Designing a minibinder against NuoE

A phenylalanine at the end of a helix marks this site on NADH-quinone oxidoreductase subunit NuoE, offering a binder both an aromatic ring to cover and a backbone to hydrogen-bond with.

Target sequence: MTDHNITMSSDNRQKQKEALLNILSSYSKESRFLLPILQDIQRTFRYLPVEAMKEVATYLDVPESRVYSVATFYKAFTLSPRGRKTIRVCGGTACHLRGGAFILNTLQKELSISSGETTPDGQFTLETVNCLGACALAPVVMVNEKVYGQMTPNLIPSMIEEERNNDV

Starting binder, 63 residues: SRRAREYRAFFRWARRNPELYTDGFMRLLDRQERLFERGEKGSKEDREIFEDFFYGYLLLINQ

Folding the sequences together gives this model.
């Protein structure tokens, strides 16, 4: 059982390093394995960490620029971490007219991030999406699959706190 | 040759599976196919990236 405060930061780095080394050890040091290695990293970490890509470049003795080029040419690769939960704000015309812009602005302020970003604690990714036919519930916010209709800015802090404490 | 047949199979595979690749890669693939048809070589950087994806494809189909 790990100590929550002291070992989480160093423990997470150690666990990431160990998982990366396990992946690399299953491949010989040949540049032809670049794509399969990145695919294993993506599957394991759910994105391609900058430090992992640097270690891949070293392991295969290829330029970092080649690793980044390959990482940007395959649609399955993500270069930024995703949060534990995704908050989606409807940006459709009906939601916008009913105050969706205020909802988005409040979320950005409360989470201290812009749309498209993930909070530093890894809890939330914020996105804007098109309205998908829920106009009667506008303004709509979704957290993963949960729908919050008729949102107002004053309800956002409690929504965030509830979702921070809920399971995925 | 065998390698030429494998390249042609990969060109077809990538076009039949465009959801796997970004637009940037598909443009690189188009350039590489045109050069291949003319018997020419492109830039070293393009060839290396193409070969990385070609070998990824070969590993996939040989499972």
């Amino acid at each position: 059982m790990t100590d929550h405060n002291i070992t989480m930061s160093s423990d997470n780095r150690q666990k990431q390093k160990e998982a990366l080394l396990n992946i690399l050890s299953s491949y010989s040091k040949e540049s032809r394995f670049l794509l399969p290695i990145l695919q294993d990293i993506q599957r394991t970490f759910r994105y391609l960490p900058v430090e992992a890509m640097k270690e891949v470049a070293t392991y295969l003795d290829v330029p970092e620029s080649r690793v980044y080029s390959v990482a940007t040419f395959y649609k399955a690769f993500t270069l930024s971490p995703r949060g534990r939960k995704t908050i989606r704000v409807c940006g459709g015309t009906a939601c916008h007219l009913r105050g969706g812009a205020f909802i988005l602005n409040t979320l950005q302020k409360e989470l201290s991030i812009s749309s498209g970003e993930t909070t530093p604690d890894g809890q939330f990714t914020l996105e804007t999406v098109n309205c998908l036919g829920a106009c009667a519930l506008a303004p709509v916010v979704m957290v993963n699959e949960k729908v919050y209709g008729q949102m107002t800015p004053n309800l956002i802090p409690s929504m965030i706190e509830e979702e921070r404490n809920n399971d995925v | 040759s065998r390698r030429a047949r494998e390249y042609r199979a990969f060109f077809r595979w990538a076009r039949r599976n465009p959801e796997l690749y970004t637009d940037g890669f598909m443009r690189l693939l188009d350039r590489q196919e045109r050069l291949f048809e003319r018997g020419e070589k492109g830039s070293k950087e393009d060839r290396e990236i193409f070969e990385d994806f070609f070998y990824g494809y070969l590993l996939l189909i040989n499972q």

Every structure and outcome here comes from computer prediction, and none from a laboratory measurement.

That phenylalanine is target Phe73. The starting binder surrounds it with Phe25, Ile49 and Phe53, while loop residue Thr22 hydrogen-bonds to its backbone. Nearby, binder Glu48 and Asp52 form salt bridges with target Arg66. All substitutions are in the binder, and each trial starts from, and is compared with, the best design so far.

1. What do Glu48Gln and Ile49Thr, neighbours in the binder's third helix, do to the design? Prediction: It underperforms badly in silico. Glu48 pairs with target Arg66, and Ile49 lies against target Ser69 and Phe73. The variant cannot be placed reliably on the target, perhaps because glutamine lacks the charge, threonine offers less nonpolar surface, or both. The starting design stays.

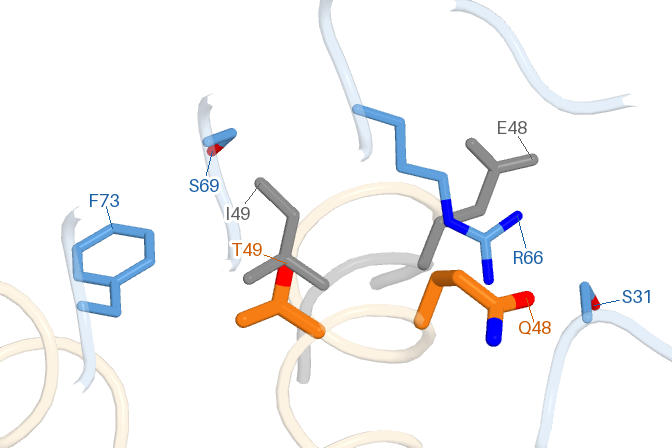
Ile49Thr and Glu48Gln, with old side chains in gray, new ones in orange, and target Ser31, Arg66, Ser69 and Phe73 in blue. In every panel, a dashed line is a polar contact in that particular model; the text follows the consensus of the predictions, so the two can differ.

2. How does the binder fare with Leu20Met, Asp52Gly and Phe53Tyr? Prediction: The set is predicted to weaken binding greatly, leaving the binder's position uncertain. Leu20 bonds to target Lys75 through backbone atoms, which methionine also has. Likelier culprits are glycine, which removes Asp52's salt bridge and tends to loosen helices, and tyrosine, which adds a hydroxyl where Phe53 nestles among target Leu35, Val70, Phe73 and Tyr74.

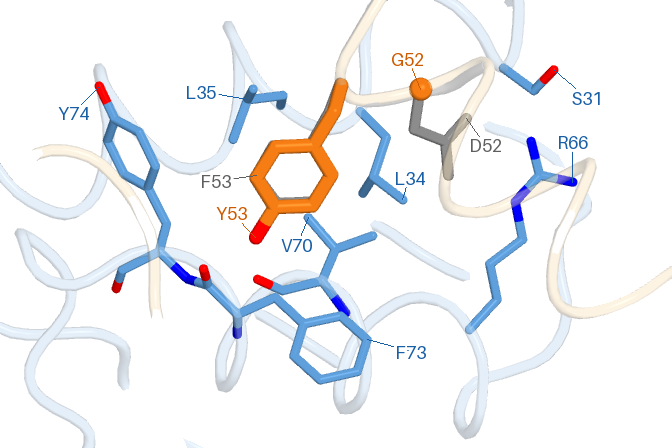
Phe53Tyr and Asp52Gly, overlaid on the earlier design's pose, with target Leu35, Arg66, Val70, Phe73 and Tyr74.

3. What follows from Pro18Gly with Phe53Val? Prediction: The pair underperforms in silico. Pro18, in the first helix, only grazes target Lys75, whereas Phe53 covers the hydrophobic patch around target Val70. Valine may be too short to do the same, though no dependable bound structure emerges to confirm this, and the flexible glycine could contribute.

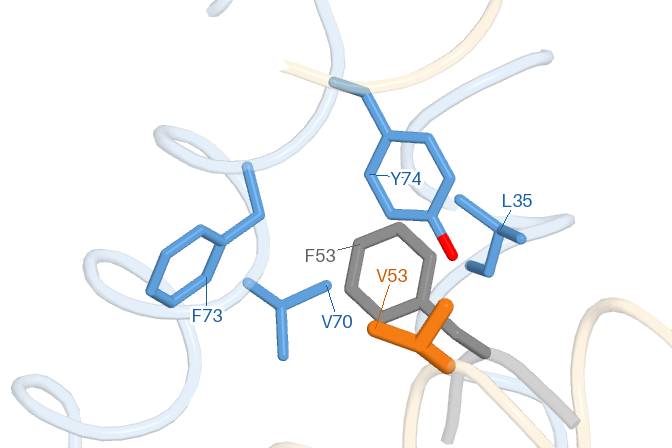
Phe53Val with target Leu35, Val70, Phe73 and Tyr74.

4. What is the effect of Glu19Asp and Tyr21Phe? Prediction: Computed binding is essentially unchanged, and neither substitution is kept. Residue 19 still brushes target Lys75, and the ring at loop position 21 still rests on target Tyr74. That contact apparently does not need the hydroxyl of Tyr21.

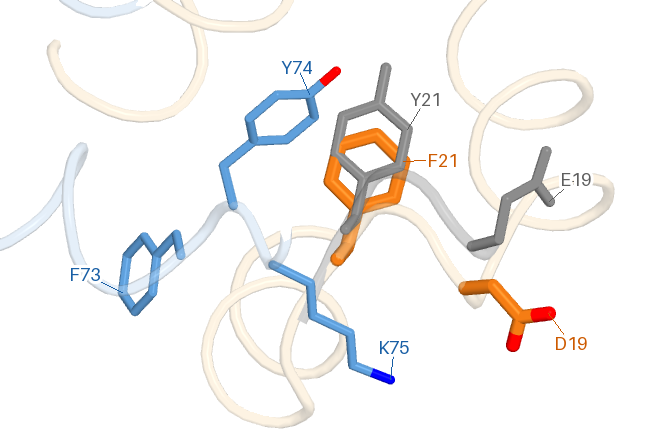
Tyr21Phe and Glu19Asp with target Phe73, Tyr74 and Lys75.

5. Where do Gly24Asp and Lys44Glu leave the design? Prediction: They are predicted to weaken binding. Gly24, in the second helix, lies just within reach of target Phe73, and Lys44 has no lasting target contact. With the variant's placement unsettled, the contacts explain little, but a charged side chain may be unwelcome beside that aromatic ring.

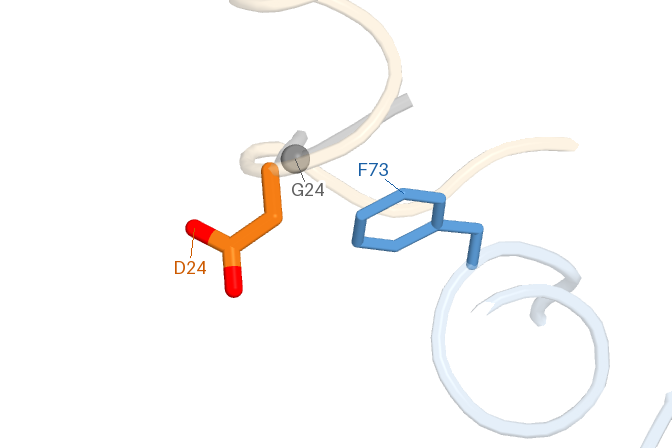
Gly24Asp with target Phe73.

6. What happens with Pro18Arg, Thr22Ser and Glu48Asp? Prediction: This variant outperforms the starting design in silico, and all three substitutions carry forward. Arg18 makes no persistent contact, where proline skimmed target Lys75. Ser22 keeps the backbone-to-backbone hydrogen bond and packing with target Phe73, but gives up threonine's other bonds to the backbone of target Thr72 and Phe73 and its packing against target Tyr74 and Lys75. Asp48 retains the salt bridge to target Arg66. No new contact explains the gain.

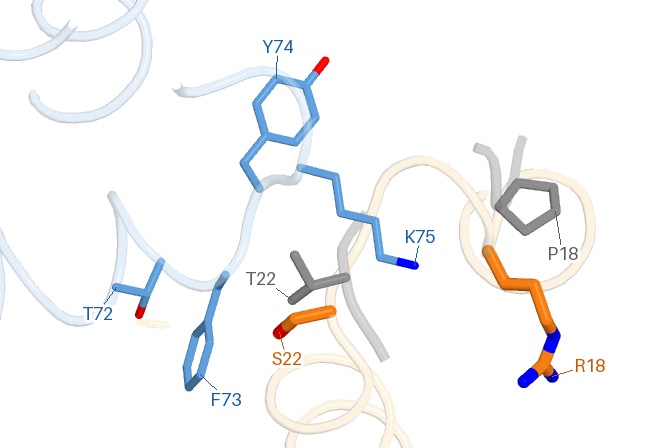
Thr22Ser and Pro18Arg with target Thr72, Phe73, Tyr74 and Lys75.

7. How do Phe53Tyr, Tyr55Asp and Leu59Trp, all in the third helix, perform? Prediction: They underperform by a wide margin in silico. In the best design so far, Phe53 occupies the hydrophobic patch, Tyr55 leans on target Arg32 and Phe33, and Leu59 meets target Pro36. The variant has no trustworthy bound arrangement. Phe53Tyr recurs from trial 2, suggesting a cost for burying its hydroxyl, although neither trial isolates it.

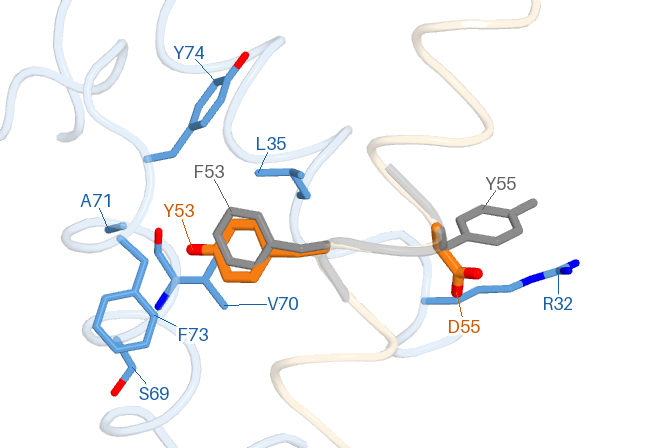
Phe53Tyr and Tyr55Asp, overlaid on the earlier design's pose, with target Arg32, Leu35, Val70, Phe73 and Tyr74.

8. What comes of Phe53Lys with Tyr55Asn? Prediction: The pair is predicted to weaken binding sharply, and where the binder sits becomes unclear. Lysine would bring a charge to the nonpolar surface of target Leu35 and Val70, where shedding water is costly. Asparagine removes the ring that lies along target Arg32 and Phe33. Either could contribute.

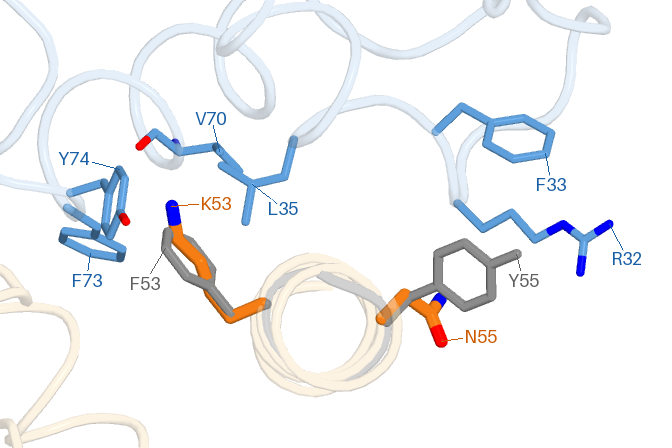
Phe53Lys and Tyr55Asn, overlaid on the earlier design's pose, with target Arg32, Phe33, Leu35, Val70, Phe73 and Tyr74.

9. How does the design respond to Phe25Trp and Asp48Gln? Prediction: It underperforms severely in silico, with no well-defined complex. Phe25 reaches from the second helix to target Phe73, where tryptophan may be too bulky. As in trial 1, glutamine at position 48 also removes a negative charge facing target Arg66, a plausible shared cause.

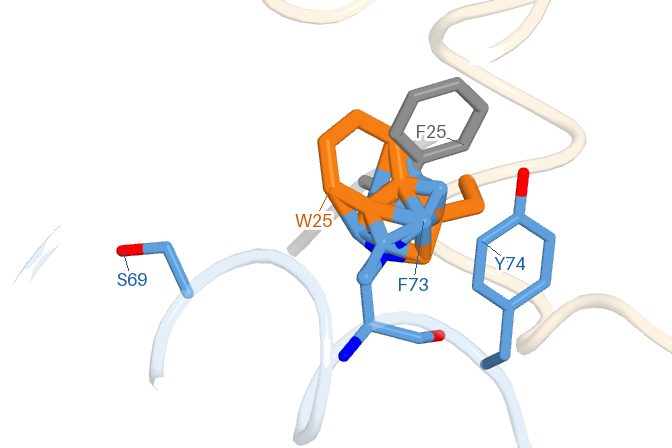
Phe25Trp with target Ser69, Phe73 and Tyr74.

10. What do Glu19Tyr and Gly24Val bring? Prediction: They are predicted to weaken binding substantially. The original residues make only glancing contact, Glu19 with target Lys75 and Gly24 with target Phe73, and the new contacts cannot be read with confidence. Taken with trial 5, this hints that position 24 has little room for a side chain.

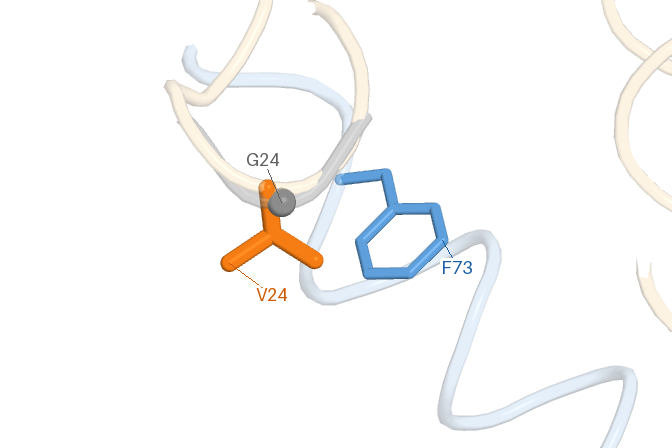
Gly24Val with target Phe73.

11. What results from Trp13Tyr, Phe53Met and Gly56Ala? Prediction: In silico, the variant underperforms heavily and finds no convincing placement. Trp13 has no regular contact with the target, and Gly56 just reaches target Leu35. Methionine is hydrophobic but may replace Phe53's flat, rigid ring poorly. Crowding by alanine, or a change within the binder's own fold, is also possible.

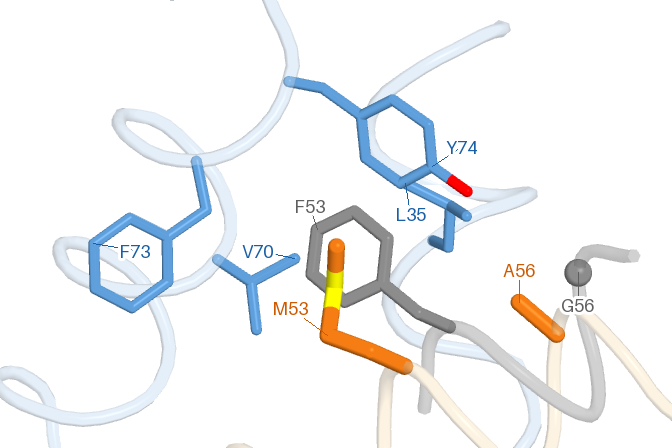
Phe53Met and Gly56Ala with target Leu35, Val70, Phe73 and Tyr74.

12. How do the adjacent substitutions Gly24Glu and Phe25Val fare? Prediction: Together they are predicted to weaken binding greatly. Both positions border target Phe73, with Phe25 supplying the packing. The variant's geometry is uncertain, but shrinking that ring to valine while adding a charge next door probably spoils the nonpolar surroundings of the target's ring.

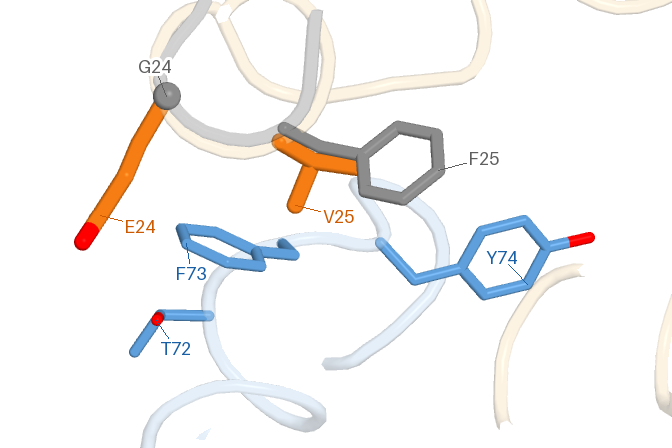
Phe25Val and Gly24Glu, overlaid on the earlier design's pose, with target Thr72, Phe73 and Tyr74.

13. What is the effect of Glu19Lys and Leu20Arg at the end of the first helix? Prediction: They are predicted to strengthen binding, and both enter the best design so far. Lys19, like the glutamate, merely brushes target Lys75. Arg20 keeps leucine's backbone hydrogen bond to that residue and adds both packing and a hydrogen bond with target Tyr74. Arginine's long stem and polar tip suit a tyrosine, making it the likelier contributor, though it is not tested alone.

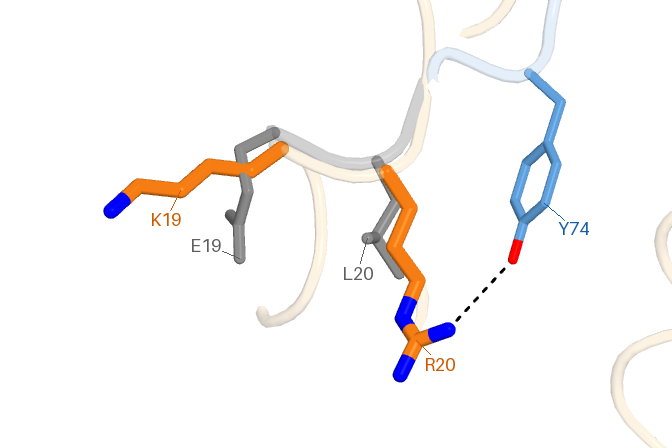
Leu20Arg and Glu19Lys with target Tyr74.

14. What happens when Arg20Leu and Ser22Thr accompany Tyr55Asp? Prediction: The variant performs about equally in silico and is not adopted. Leu20 touches target Tyr74 without arginine's hydrogen bond, while Thr22 regains bonds to the backbone of target Thr72 and Phe73. Asp55 stays against target Arg32 but loses Tyr55's hydrogen bond to it and the contact with target Phe33, which binder Leu59 picks up. Gains and losses may cancel.

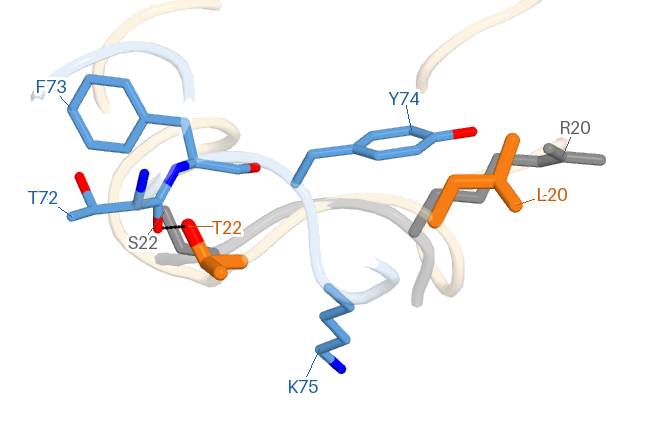
Ser22Thr and Arg20Leu with target Thr72, Phe73, Tyr74 and Lys75.

15. Where do Lys19Glu and Leu59Tyr take the design? Prediction: It outperforms the best design so far in silico, and both substitutions are kept. Position 19 remains at the fringe of target Lys75 with either charge. Leu59 meets only target Pro36, whereas Tyr59 also reaches target Tyr27 and Phe33, the latter losing its contact with binder Tyr55. Broader packing among aromatic rings is a plausible source of the gain, though the two substitutions are not separated.

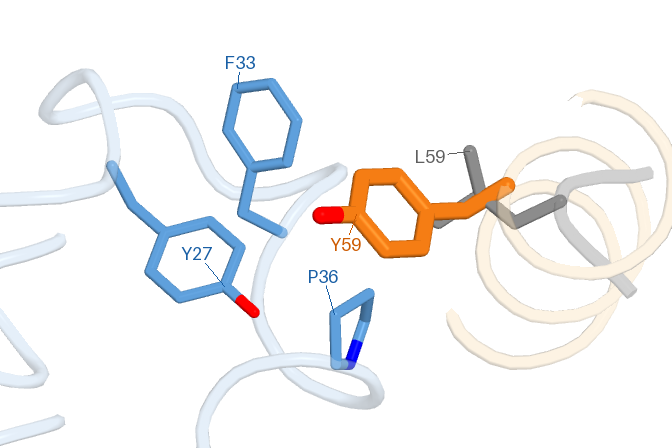
Leu59Tyr with target Tyr27, Phe33 and Pro36.

16. What do Ser22Met and Tyr55Glu do? Prediction: The pair underperforms markedly in silico. Met22 preserves serine's backbone hydrogen bond and packing with target Phe73 and adds contact with target Lys75. Glu55 lies against target Arg32, as the tyrosine does. These contacts do not account for the loss, a reminder that touching more of the target need not improve a design.

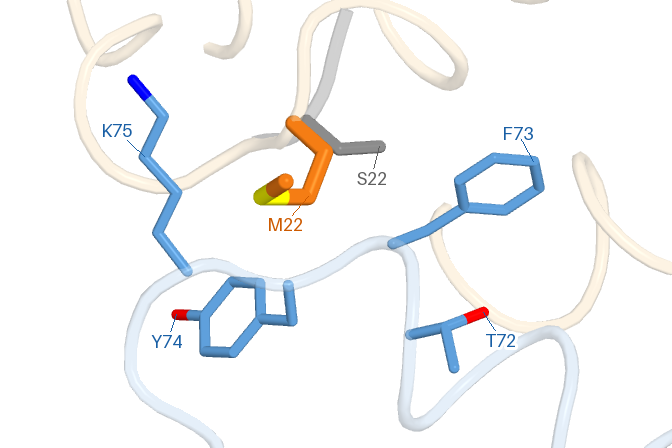
Ser22Met with target Thr72, Phe73, Tyr74 and Lys75.

17. How does the binder fare with Arg20Lys, Asp48Asn and Asp52Glu? Prediction: The combination is predicted to weaken binding drastically, and no reliable complex results. Lysine may not reproduce Arg20's hold on target Tyr74, and asparagine cannot form Asp48's salt bridge with target Arg66. Glutamate keeps Asp52's charge but may fit less well beside target Leu34 and Val70. Their separate shares are unknown.

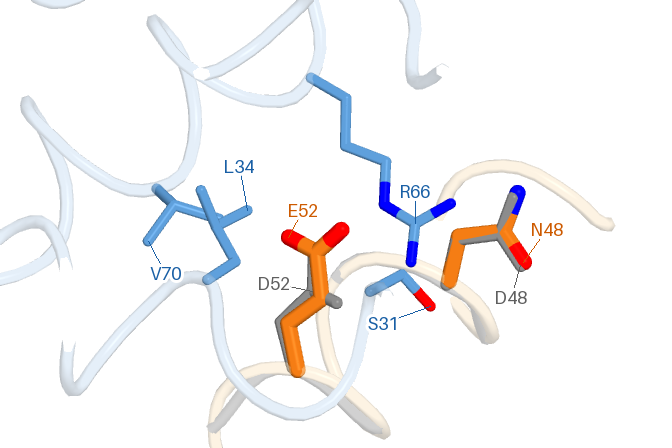
Asp52Glu and Asp48Asn, overlaid on the earlier design's pose, with target Ser31, Leu34, Arg66 and Val70.

The best design overall comes from trial 15. It differs from the start by Pro18Arg, Leu20Arg, Thr22Ser, Glu48Asp and Leu59Tyr, position 19 having returned to glutamate. It far outperforms the starting design in silico, and its interface is predicted with confidence.

Final sequence: SRRAREYRAFFRWARRNRERYSDGFMRLLDRQERLFERGEKGSKEDRDIFEDFFYGYLYLINQ

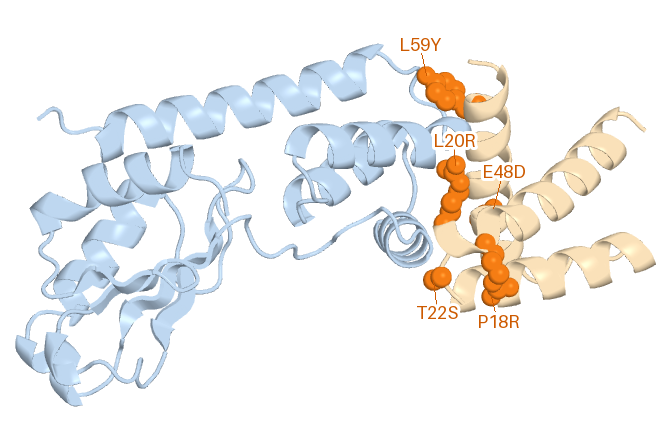
The whole final complex, with the target in pale blue, the binder in pale orange, and side chains that differ from the start as orange spheres.

What does this target want from a binder? Every trial combines substitutions, so preferences at single positions are inferences. At the centre, the predictions favor nonpolar side chains around target Phe73: binder Phe25, Ile49 and Phe53, the last also covering target Leu35, Val70 and Tyr74. Beside them, they favor the acids Asp48 and Asp52 facing target Arg66.

In and near the binder's loop, they favor a small serine or threonine at 22, bonded to the backbone of target Phe73, and an aromatic ring at 21 against target Tyr74. Arginine at 20 adds a hydrogen bond to that tyrosine, though leucine also serves in one combination. At the other edge, they favor tyrosine at 59 across target Tyr27, Phe33 and Pro36. Position 55 meets target Arg32, but its needs are less clear.

The predictions argue against replacing binder Phe53 or Phe25, neutralizing position 48 or 52, giving Gly24 a side chain, or combining methionine at 22 with glutamate at 55.